# Designing a minibinder against a PTS EIIA type-2 domain

The target is a PTS EIIA type-2 domain-containing protein from Lactobacillales.

Target sequence: MISEMFKEDLIDLDVIVSDEAQLFDLIGMRVIEKGVAELGYIAGLEKRELSYPTGLQFPEVSVAFPHVDSKYIKEPFIYIARNSGVLDIRQMGDAAEMSARDFLFLGIKDGSKQSQLLANMMAAFQDSGFVNKFKNVTTKEEMYDLVVSRFEE

Starting binder: MTIRERAEEAAEELGRKQGRSEKEVMAIFRTALFLKSFGFSEEEIREALADEYGENVDDYWEIVR

Predicted structure:
Amino acid sequence: MISEMFKEDLIDLDVIVSDEAQLFDLIGMRVIEKGVAELGYIAGLEKRELSYPTGLQFPEVSVAFPHVDSKYIKEPFIYIARNSGVLDIRQMGDAAEMSARDFLFLGIKDGSKQSQLLANMMAAFQDSGFVNKFKNVTTKEEMYDLVVSRFEE
Amino acid sequence: MTIRERAEEAAEELGRKQGRSEKEVMAIFRTALFLKSFGFSEEEIREALADEYGENVDDYWEIVR
Repeated sequence: MISEMFKEDLIDLDVIVSDEAQLFDLIGMRVIEKGVAELGYIAGLEKRELSYPTGLQFPEVSVAFPHVDSKYIKEPFIYIARNSGVLDIRQMGDAAEMSARDFLFLGIKDGSKQSQLLANMMAAFQDSGFVNKFKNVTTKEEMYDLVVSRFEE
Repeated sequence: MTIRERAEEAAEELGRKQGRSEKEVMAIFRTALFLKSFGFSEEEIREALADEYGENVDDYWEIVR
């Protein structure tokens, strides 16, 4: 279940970095240290994001979804990072310039079996009720409770 | 023309045909695009869209493919 991929220690709402590369280094080192990603994860993120940007502009929030080939993933995870300011990134599909401060780093181990769960996550970010709560939580405990409640089934 | 521009042009017609708002139509397009980014097969994408949004989702995949 996608709700099992969230954990309080995989949430940081107080990130302070200046660009996407710094963010990938910071969060990438954390997920490697926590044992959920392989050593090549950071380089994989950088390479994939350059070729296939992951930013999406939803009606009420912009979010990026950095992800990599499953060979770099030890255990499934979602790491939620909110930066203090917006970071310049590129939009999925057309690489148009955009910005976002919210990033969901995805560790997908068996992507072929998770398409429905990922569709559910997309629906949440297009739901005004969920997004209003998402944008207004201020602690990792609140964020954890929100996402587990939304995605538990 | 970008995928987003194609989706926006199609959204009024698809919404009218299916009784969906343009916001709902664009939601389905974004979901299809996101699933495509993981390399799911067309069948997997169509099934996931149908499970989440209901019937009449095949045209959305056609726009983003």

All structures and binding outcomes here were predicted by computer, and none was measured.

## 1. S37N and F38M

Together, S37N and F38M rendered the binder more potent in the prediction. On the binder's second helix, S37 had touched the target's M92 and hydrogen-bonded to R48 through its backbone. Asparagine kept both contacts and added hydrogen bonds to the target's R48, H67 and P53 backbone. Next door, methionine lay against the same target residues as phenylalanine had: H67, L106, I108 and L118.

The new hydrogen bonds are a plausible explanation, though neither change was tested alone. This mutant became the parent sequence, the best design so far and the base for further changes.

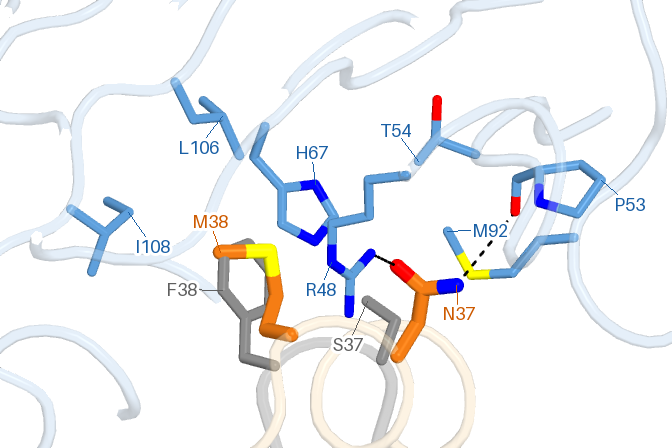
S37N and F38M near the target's R48, P53, H67, M92, L106 and I108, with old side chains in gray, new ones in orange and target residues in blue. Each close-up shows one of several predicted models, with close polar atoms joined by dashes; some don't hold up in repeat predictions, and the text doesn't count them.

## 2. F40Y

By the model's reckoning, the F40Y mutant bound about as well as the parent sequence. From the loop after the binder's second helix, F40 rested against the target's Q114, S115 and L118. Tyrosine kept the latter two contacts, and its hydroxyl found no hydrogen-bond partner on the target. The ring seemed to be what counted, and F40 stayed.

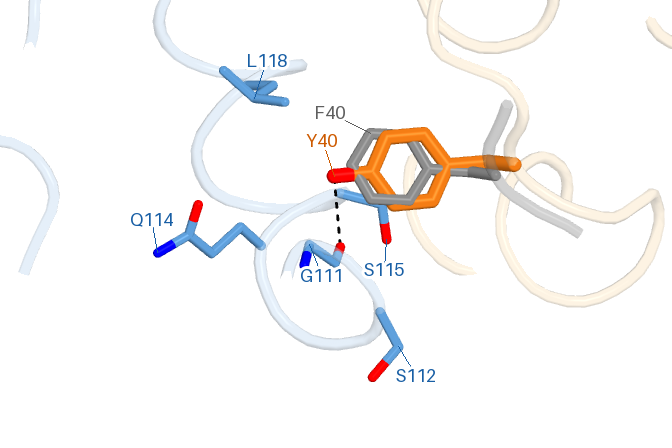
F40Y beside the target's G111, S112, Q114, S115 and L118.

## 3. T31L and N37D

The predicted outcome of T31L with N37D was a loss of binding. Leucine touched the target's A119 and M122, just as threonine had. Aspartate formed a salt bridge with the target's R48 but gave up the hydrogen bond to the P53 backbone, plausibly because it lacks asparagine's donor group. The binder's A27 also lost its backbone hydrogen bond to the target's Q126. Either change could have been responsible, and both were dropped.

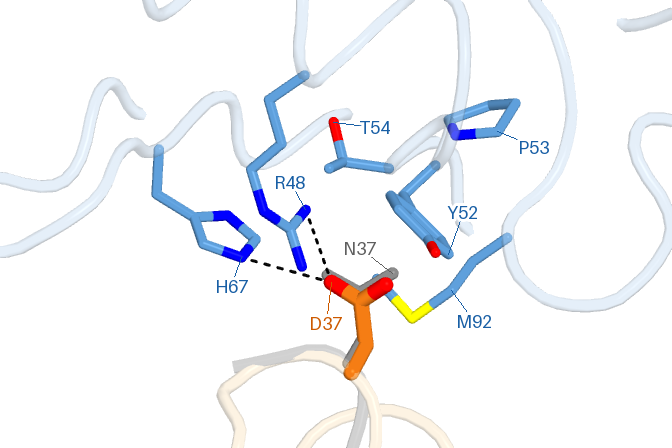
N37D with the target's R48, P53, H67 and M92.

## 4. R30P

The computed verdict on R30P was strongly detrimental. From the second helix, the binder's R30 had lain against the target's F58 and hydrogen-bonded to Q126 and the Q57 backbone. Proline only grazed the target's L56 and Q126. Besides removing a long hydrogen-bonding side chain, it probably strained the helix, since proline has no backbone NH to donate.

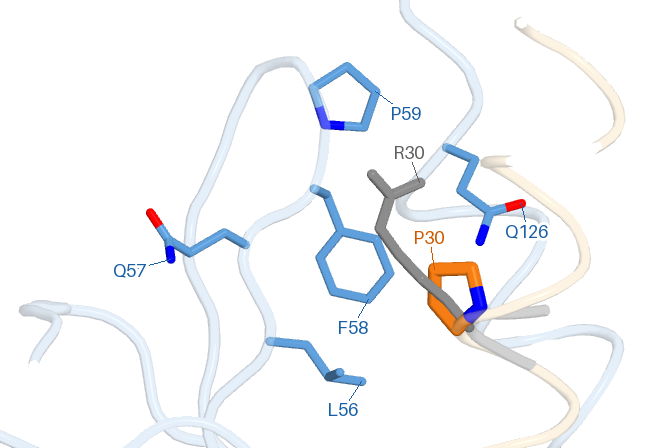
R30P near the target's L56, Q57, F58, P59 and Q126.

## 5. Y53R

Y53R made the binder less potent in the model. Y53, on the binder's third helix, only brushed the target's A119, A123 and Q126, and arginine made no lasting contact at all. The neighboring binder residue, E52, lost its hold on the target's A119 and N120. Tyrosine may therefore matter by keeping this part of the binder in position.

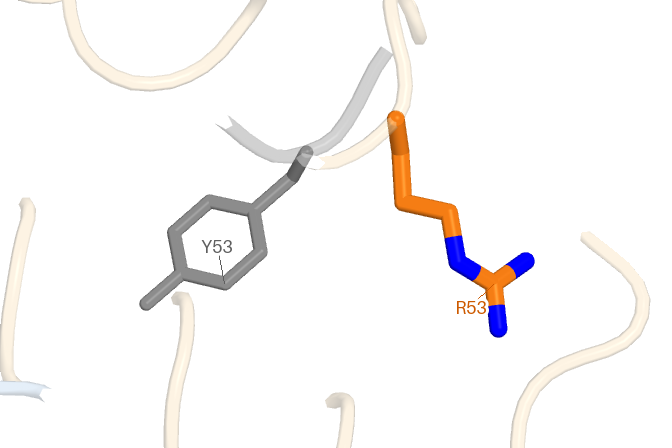
Y53R, with the earlier binder laid onto the new pose and no target residue near enough to draw.

## 6. F34M and M38F

The model rated the mutant carrying F34M and M38F a weaker binder than the parent sequence. The binder's F34 had sat in a hydrophobic patch formed by the target's L56, F65, M92, L106, L118 and M122. Methionine reached only F65, M92 and M122, while phenylalanine at 38 kept that position's existing partners. The exchange covered less of the patch, but the cost could not be assigned to either change alone.

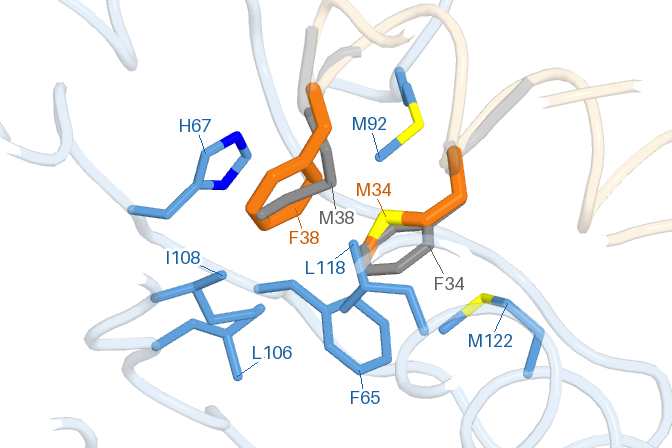
F34M and M38F among the target's F65, H67, M92, L106, I108, L118 and M122.

## 7. L33F

L33F resulted in a predicted loss of binding. Like leucine, the ring touched the target's M92 and G93, so the extra bulk found no new partner. Meanwhile, the binder's R30 and N37 lost their hydrogen bonds to the target backbone at Q57 and P53, and F34 slipped off the target's L106. The larger side chain may have nudged the second helix out of place.

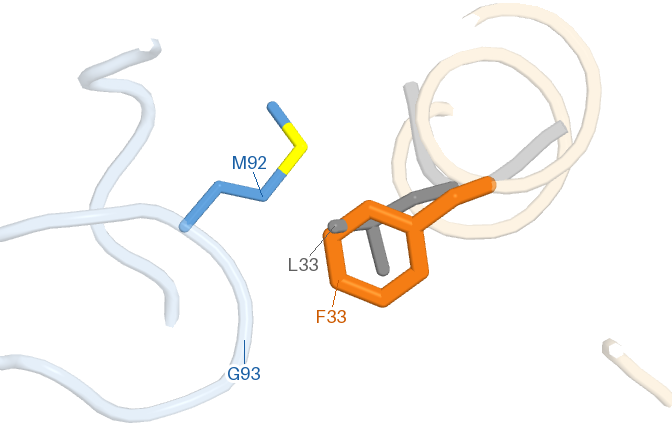
L33F next to the target's M92 and G93.

## 8. T31S and F34A

For T31S with F34A, the modelled verdict was severely detrimental. The binder's T31 had rested against the target's A119 and M122, beside the patch occupied by F34. With both side chains trimmed, the model could not place the binder reliably, leaving no new contacts to interpret. Removing so much nonpolar surface at once may have been more than this parent sequence could bear.

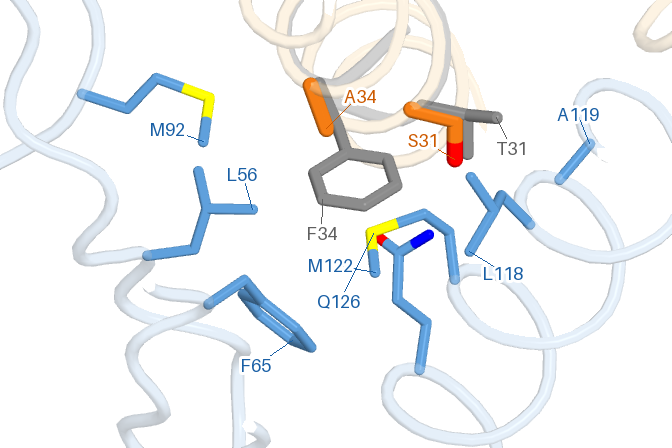
T31S and F34A laid onto the parent's pose, near the target's L56, F65, M92, A119, M122 and Q126.

## 9. R4W

R4W rendered the binder far more potent, according to the prediction. On the binder's first helix, R4 had formed a salt bridge with the target's D94. Tryptophan gave that up, but lay against the target's L56, Q91 and D94 and hydrogen-bonded to the M92 backbone. The binder's T31 also gained a hydrogen bond to the target's Q126.

Tryptophan combines a broad, flat surface with an NH donor, which likely suited this site better than a flexible charge did. The mutant became the new parent sequence.

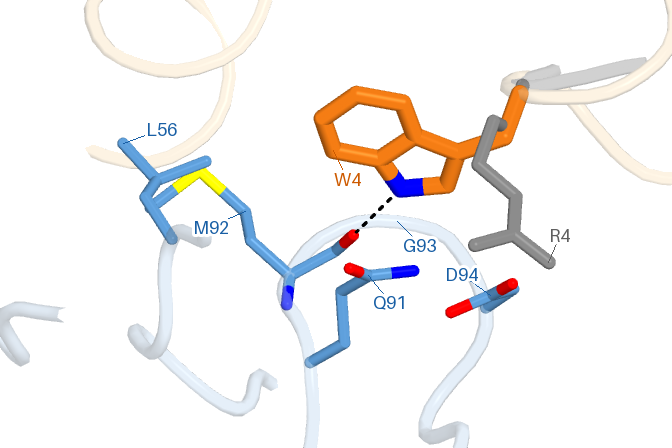
R4W with the target's L56, Q91, M92, G93 and D94.

## 10. F34A

As the model saw it, the F34A mutant was about as good a binder as the parent sequence. Alanine retained only the target's M92 and M122, and the binder's R30 lost its contacts with the target's Q57 and F58. In apparent compensation, the binder's L35 picked up the target's L118 and A119, and the N37 backbone hydrogen-bonded to the target's H67.

The contrast with mutant 8 could reflect the added support of W4, the retention of T31, or both. With no clear gain, F34A was not adopted here.

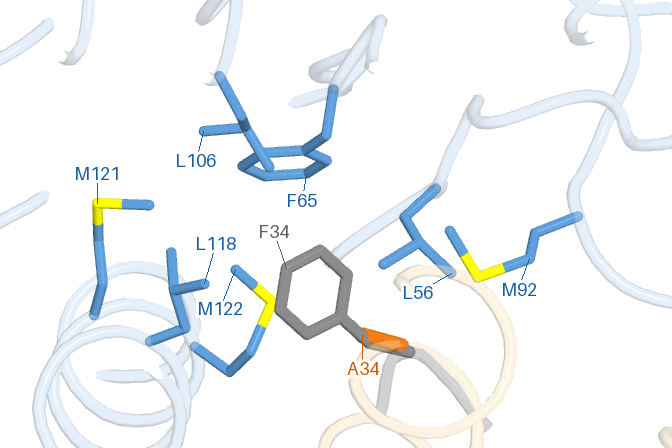
F34A facing the target's L56, F65, M92, L106, L118, M121 and M122.

## 11. L35E and E47K

The computed outcome of L35E with E47K was no real change in binding. The binder's L35 had touched the target's S115, and glutamate added hydrogen bonds to S115 and the A119 backbone. On the binder's third helix, residue 47 only skimmed the target's Q116 with either charge, while A48 and E52 lost contact with the target's S115 and A119, respectively. Gains and losses may have cancelled, and neither change was kept.

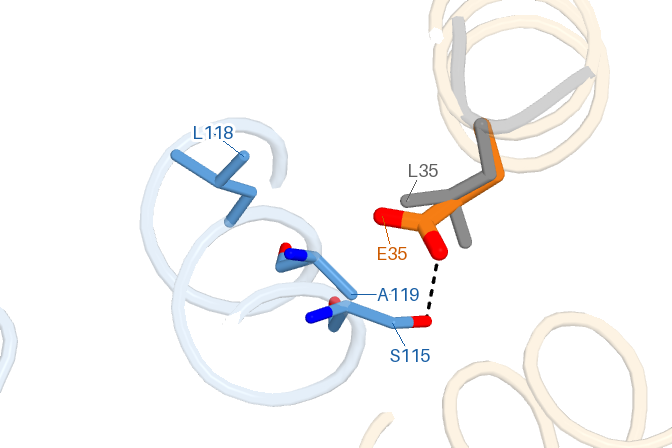
L35E beside the target's S115, L118 and A119.

## 12. F34N and N37D

The model judged F34N with N37D highly detrimental. It found no dependable arrangement of the complex. Asparagine at 34 would put a polar amide against the target's hydrophobic patch, and aspartate at 37 would remove the likely donor to the target's P53 backbone. Since alanine was tolerated at 34, lost bulk alone seemed an unlikely cause, though the two changes could not be separated.

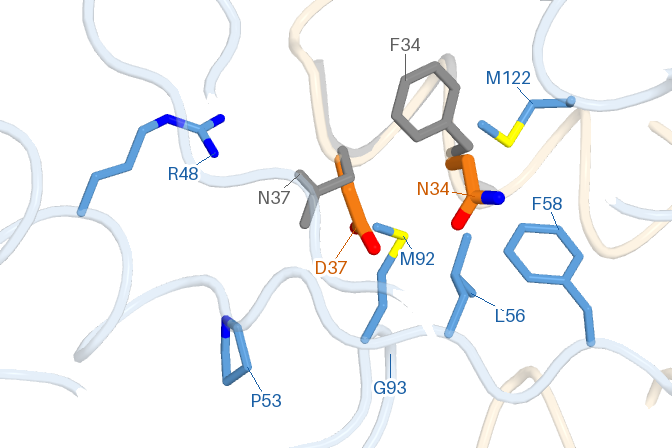
F34N and N37D laid onto the parent's pose, near the target's R48, P53, L56, F58, M92 and M122.

## 13. E24Q

E24Q left the binder's predicted potency essentially unchanged. This position on the second helix made no persistent contact with the target as either glutamate or glutamine, so its charge probably mattered little. The parent sequence stayed as it was.

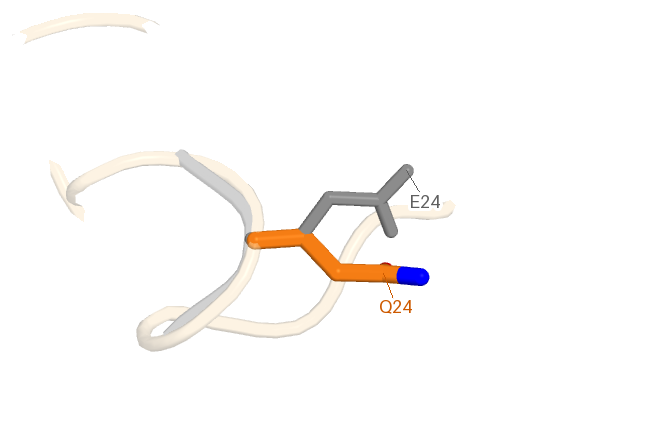
E24Q, with no target residue close enough to be shown.

## 14. F34Y and E47K

By the model's estimate, the mutant with F34Y and E47K was a much weaker binder than the parent sequence. Tyrosine kept most of phenylalanine's partners but lost the target's L106. The binder's R30 and N37 lost hydrogen bonds to the target's Q57 and H67, respectively, while residue 47 remained marginal.

E47K had been part of a neutral pair in mutant 11, so suspicion fell on the tyrosine. Burying a hydroxyl among nonpolar side chains without a partner is usually costly.

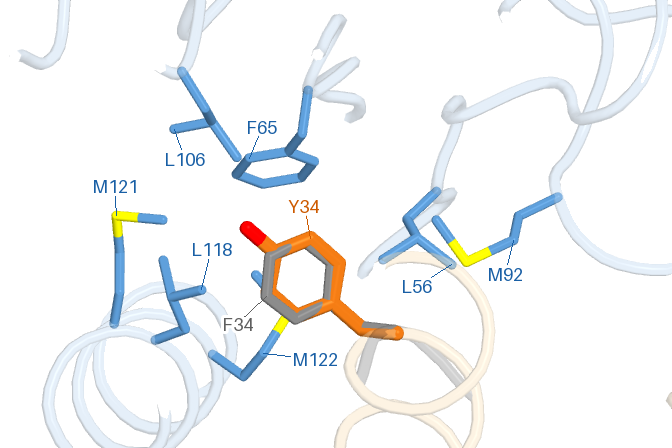
F34Y among the target's L56, F65, M92, L106, L118, M121 and M122.

## 15. R30S and T31L

R30S with T31L led to a loss of modelled binding. Serine was too short to reproduce arginine's contacts with the target's Q57 and F58, and only brushed M122 and Q126. Leucine still touched the target's A119 and M122 but had no hydroxyl to offer. The binder's A27, R30 and T31 all lost their hydrogen bonds to the target's Q126, which may explain the pair's decline.

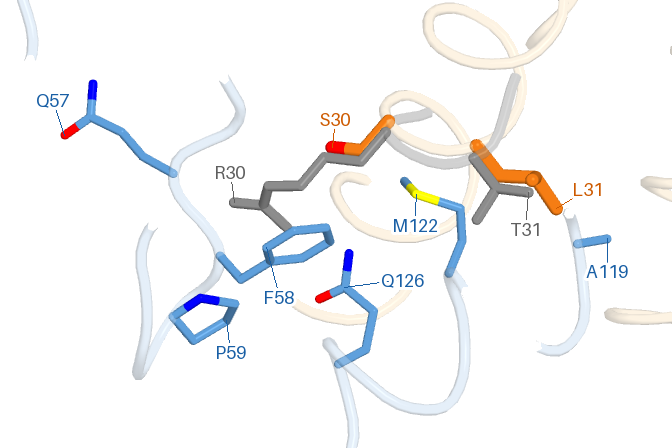
R30S and T31L near the target's Q57, F58, A119, M122 and Q126.

## 16. E44D

The predicted verdict on E44D was inconsequential. Both acids touched the target's S112 from the binder's third helix, so side-chain length seemed unimportant here. E44 was retained.

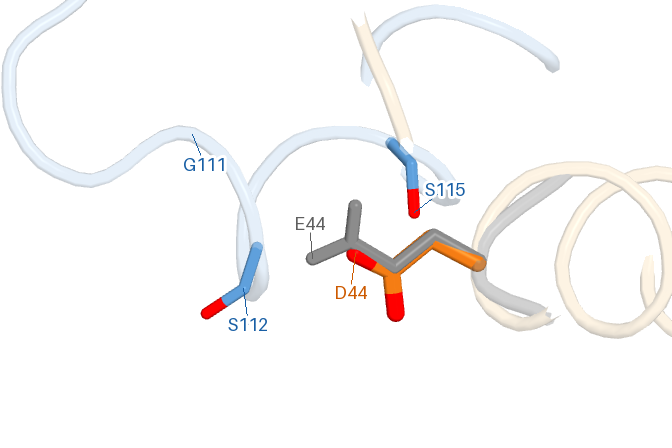
E44D beside the target's G111, S112 and S115.

## 17. R30K and A48F

R30K and A48F together lowered the binder's expected potency. Lysine preserved the hydrogen bonds to the target's Q126 and Q57 backbone, and phenylalanine added the target's A119 to alanine's contacts with S115 and Q116. Elsewhere, the binder's K23 gained contacts, but W4 lost the target's D94, T31 lost M122, and A27 lost its hydrogen bond to Q126. These mixed shifts did not clearly explain the result or single out either change.

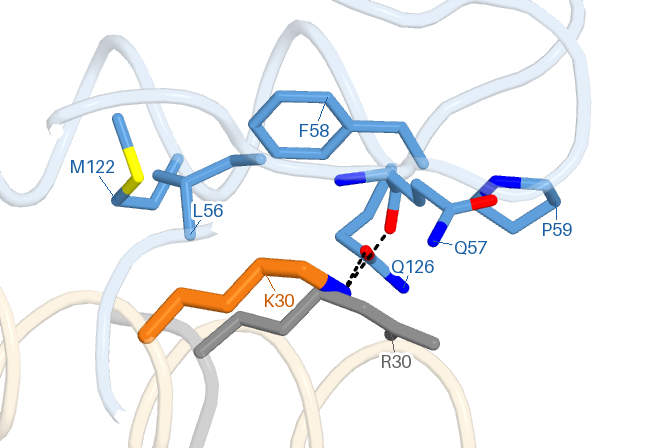
R30K with the target's Q57, F58, M122 and Q126.

## 18. I3P and F34A

The model ranked the mutant combining I3P and F34A a stronger binder than the parent sequence. Proline touched the target's G93, as isoleucine had, and the binder's W4 now reached G93 too. Alanine behaved much as before, keeping the target's M92 and M122 while the binder's L35 gained L118 and A119.

Because F34A alone had been neutral in this parent sequence, the gain pointed to I3P or to the combination. Proline often suits the start of a helix and may have steadied W4. Both changes were carried forward.

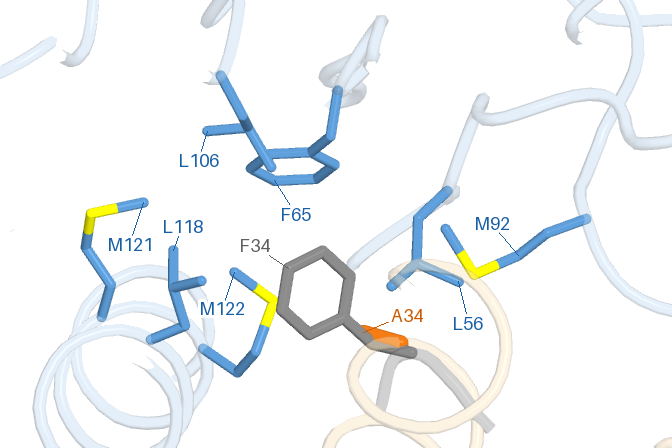
F34A opposite the target's L56, F65, M92, L106, L118 and M122.

## 19. Y53E

The outcome of Y53E was a large predicted loss of binding. The binder's Y53 had only lightly touched the target's A123 and Q126, yet with glutamate the model could not settle on a bound structure. Such faint contacts do not account for the effect. As with Y53R, a charged replacement may have disturbed the binder's own packing.

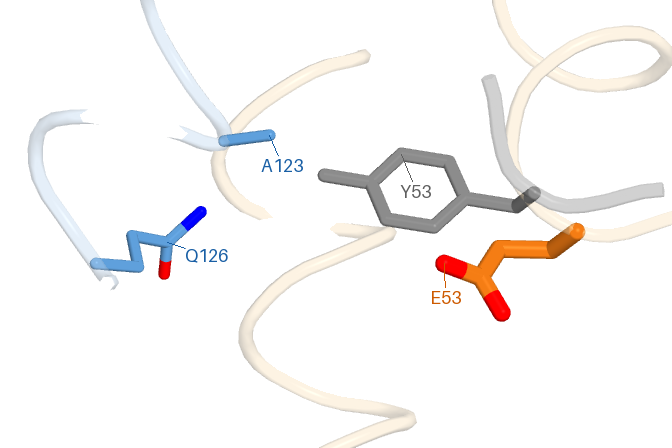
Y53E laid onto the parent's pose, near the target's A123 and Q126.

## What the target wants from a binder

The best design was mutant 18, which carried I3P, R4W, F34A, S37N and F38M. It was predicted to bind far better than the starting design, with a confidently modelled interface.

Final binder: MTPWERAEEAAEELGRKQGRSEKEVMAIFRTALALKNMGFSEEEIREALADEYGENVDDYWEIVR

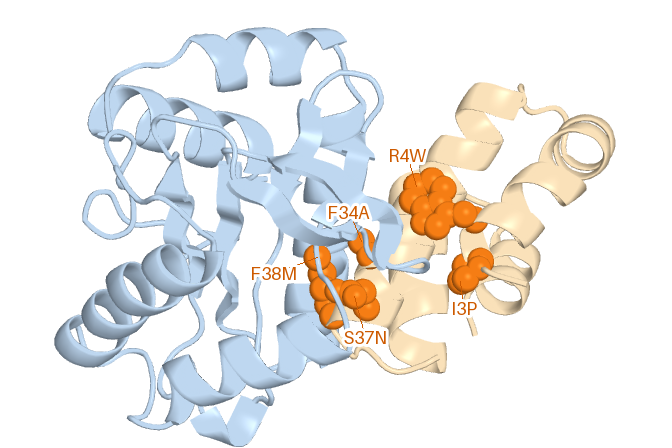
The final complex, with the target in pale blue, the binder in pale orange and side chains that differ from the start as orange spheres.

The predictions favor tryptophan at binder position 4, the clearest single gain, lying against the target's L56 and the stretch from Q91 to D94. Proline fits just before it. On the second helix, they favor R30 and T31 hydrogen-bonding to the target's Q126, a modestly sized leucine at 33, and asparagine at 37 to reach the target's P53 backbone.

The center of the interface prefers nonpolar side chains. In the final model, the binder's M38 covered the target's F65, L106, I108, L118 and M122, flanked by L35 and an aromatic ring at 40. Binder position 34 accepted phenylalanine or, in designs with W4 and T31, alanine. On the third helix, the binder's E52 hydrogen-bonded to the target's N120, and Y53 mattered more than its contacts suggested. Binder positions 24 and 44 tolerated conservative changes.

The predictions argue against proline at binder position 30, a bulky ring at 33 and a charge at 53. Polar groups at 34, aspartate at 37 and leucine at 31 also look best avoided, though each was tested only alongside another change.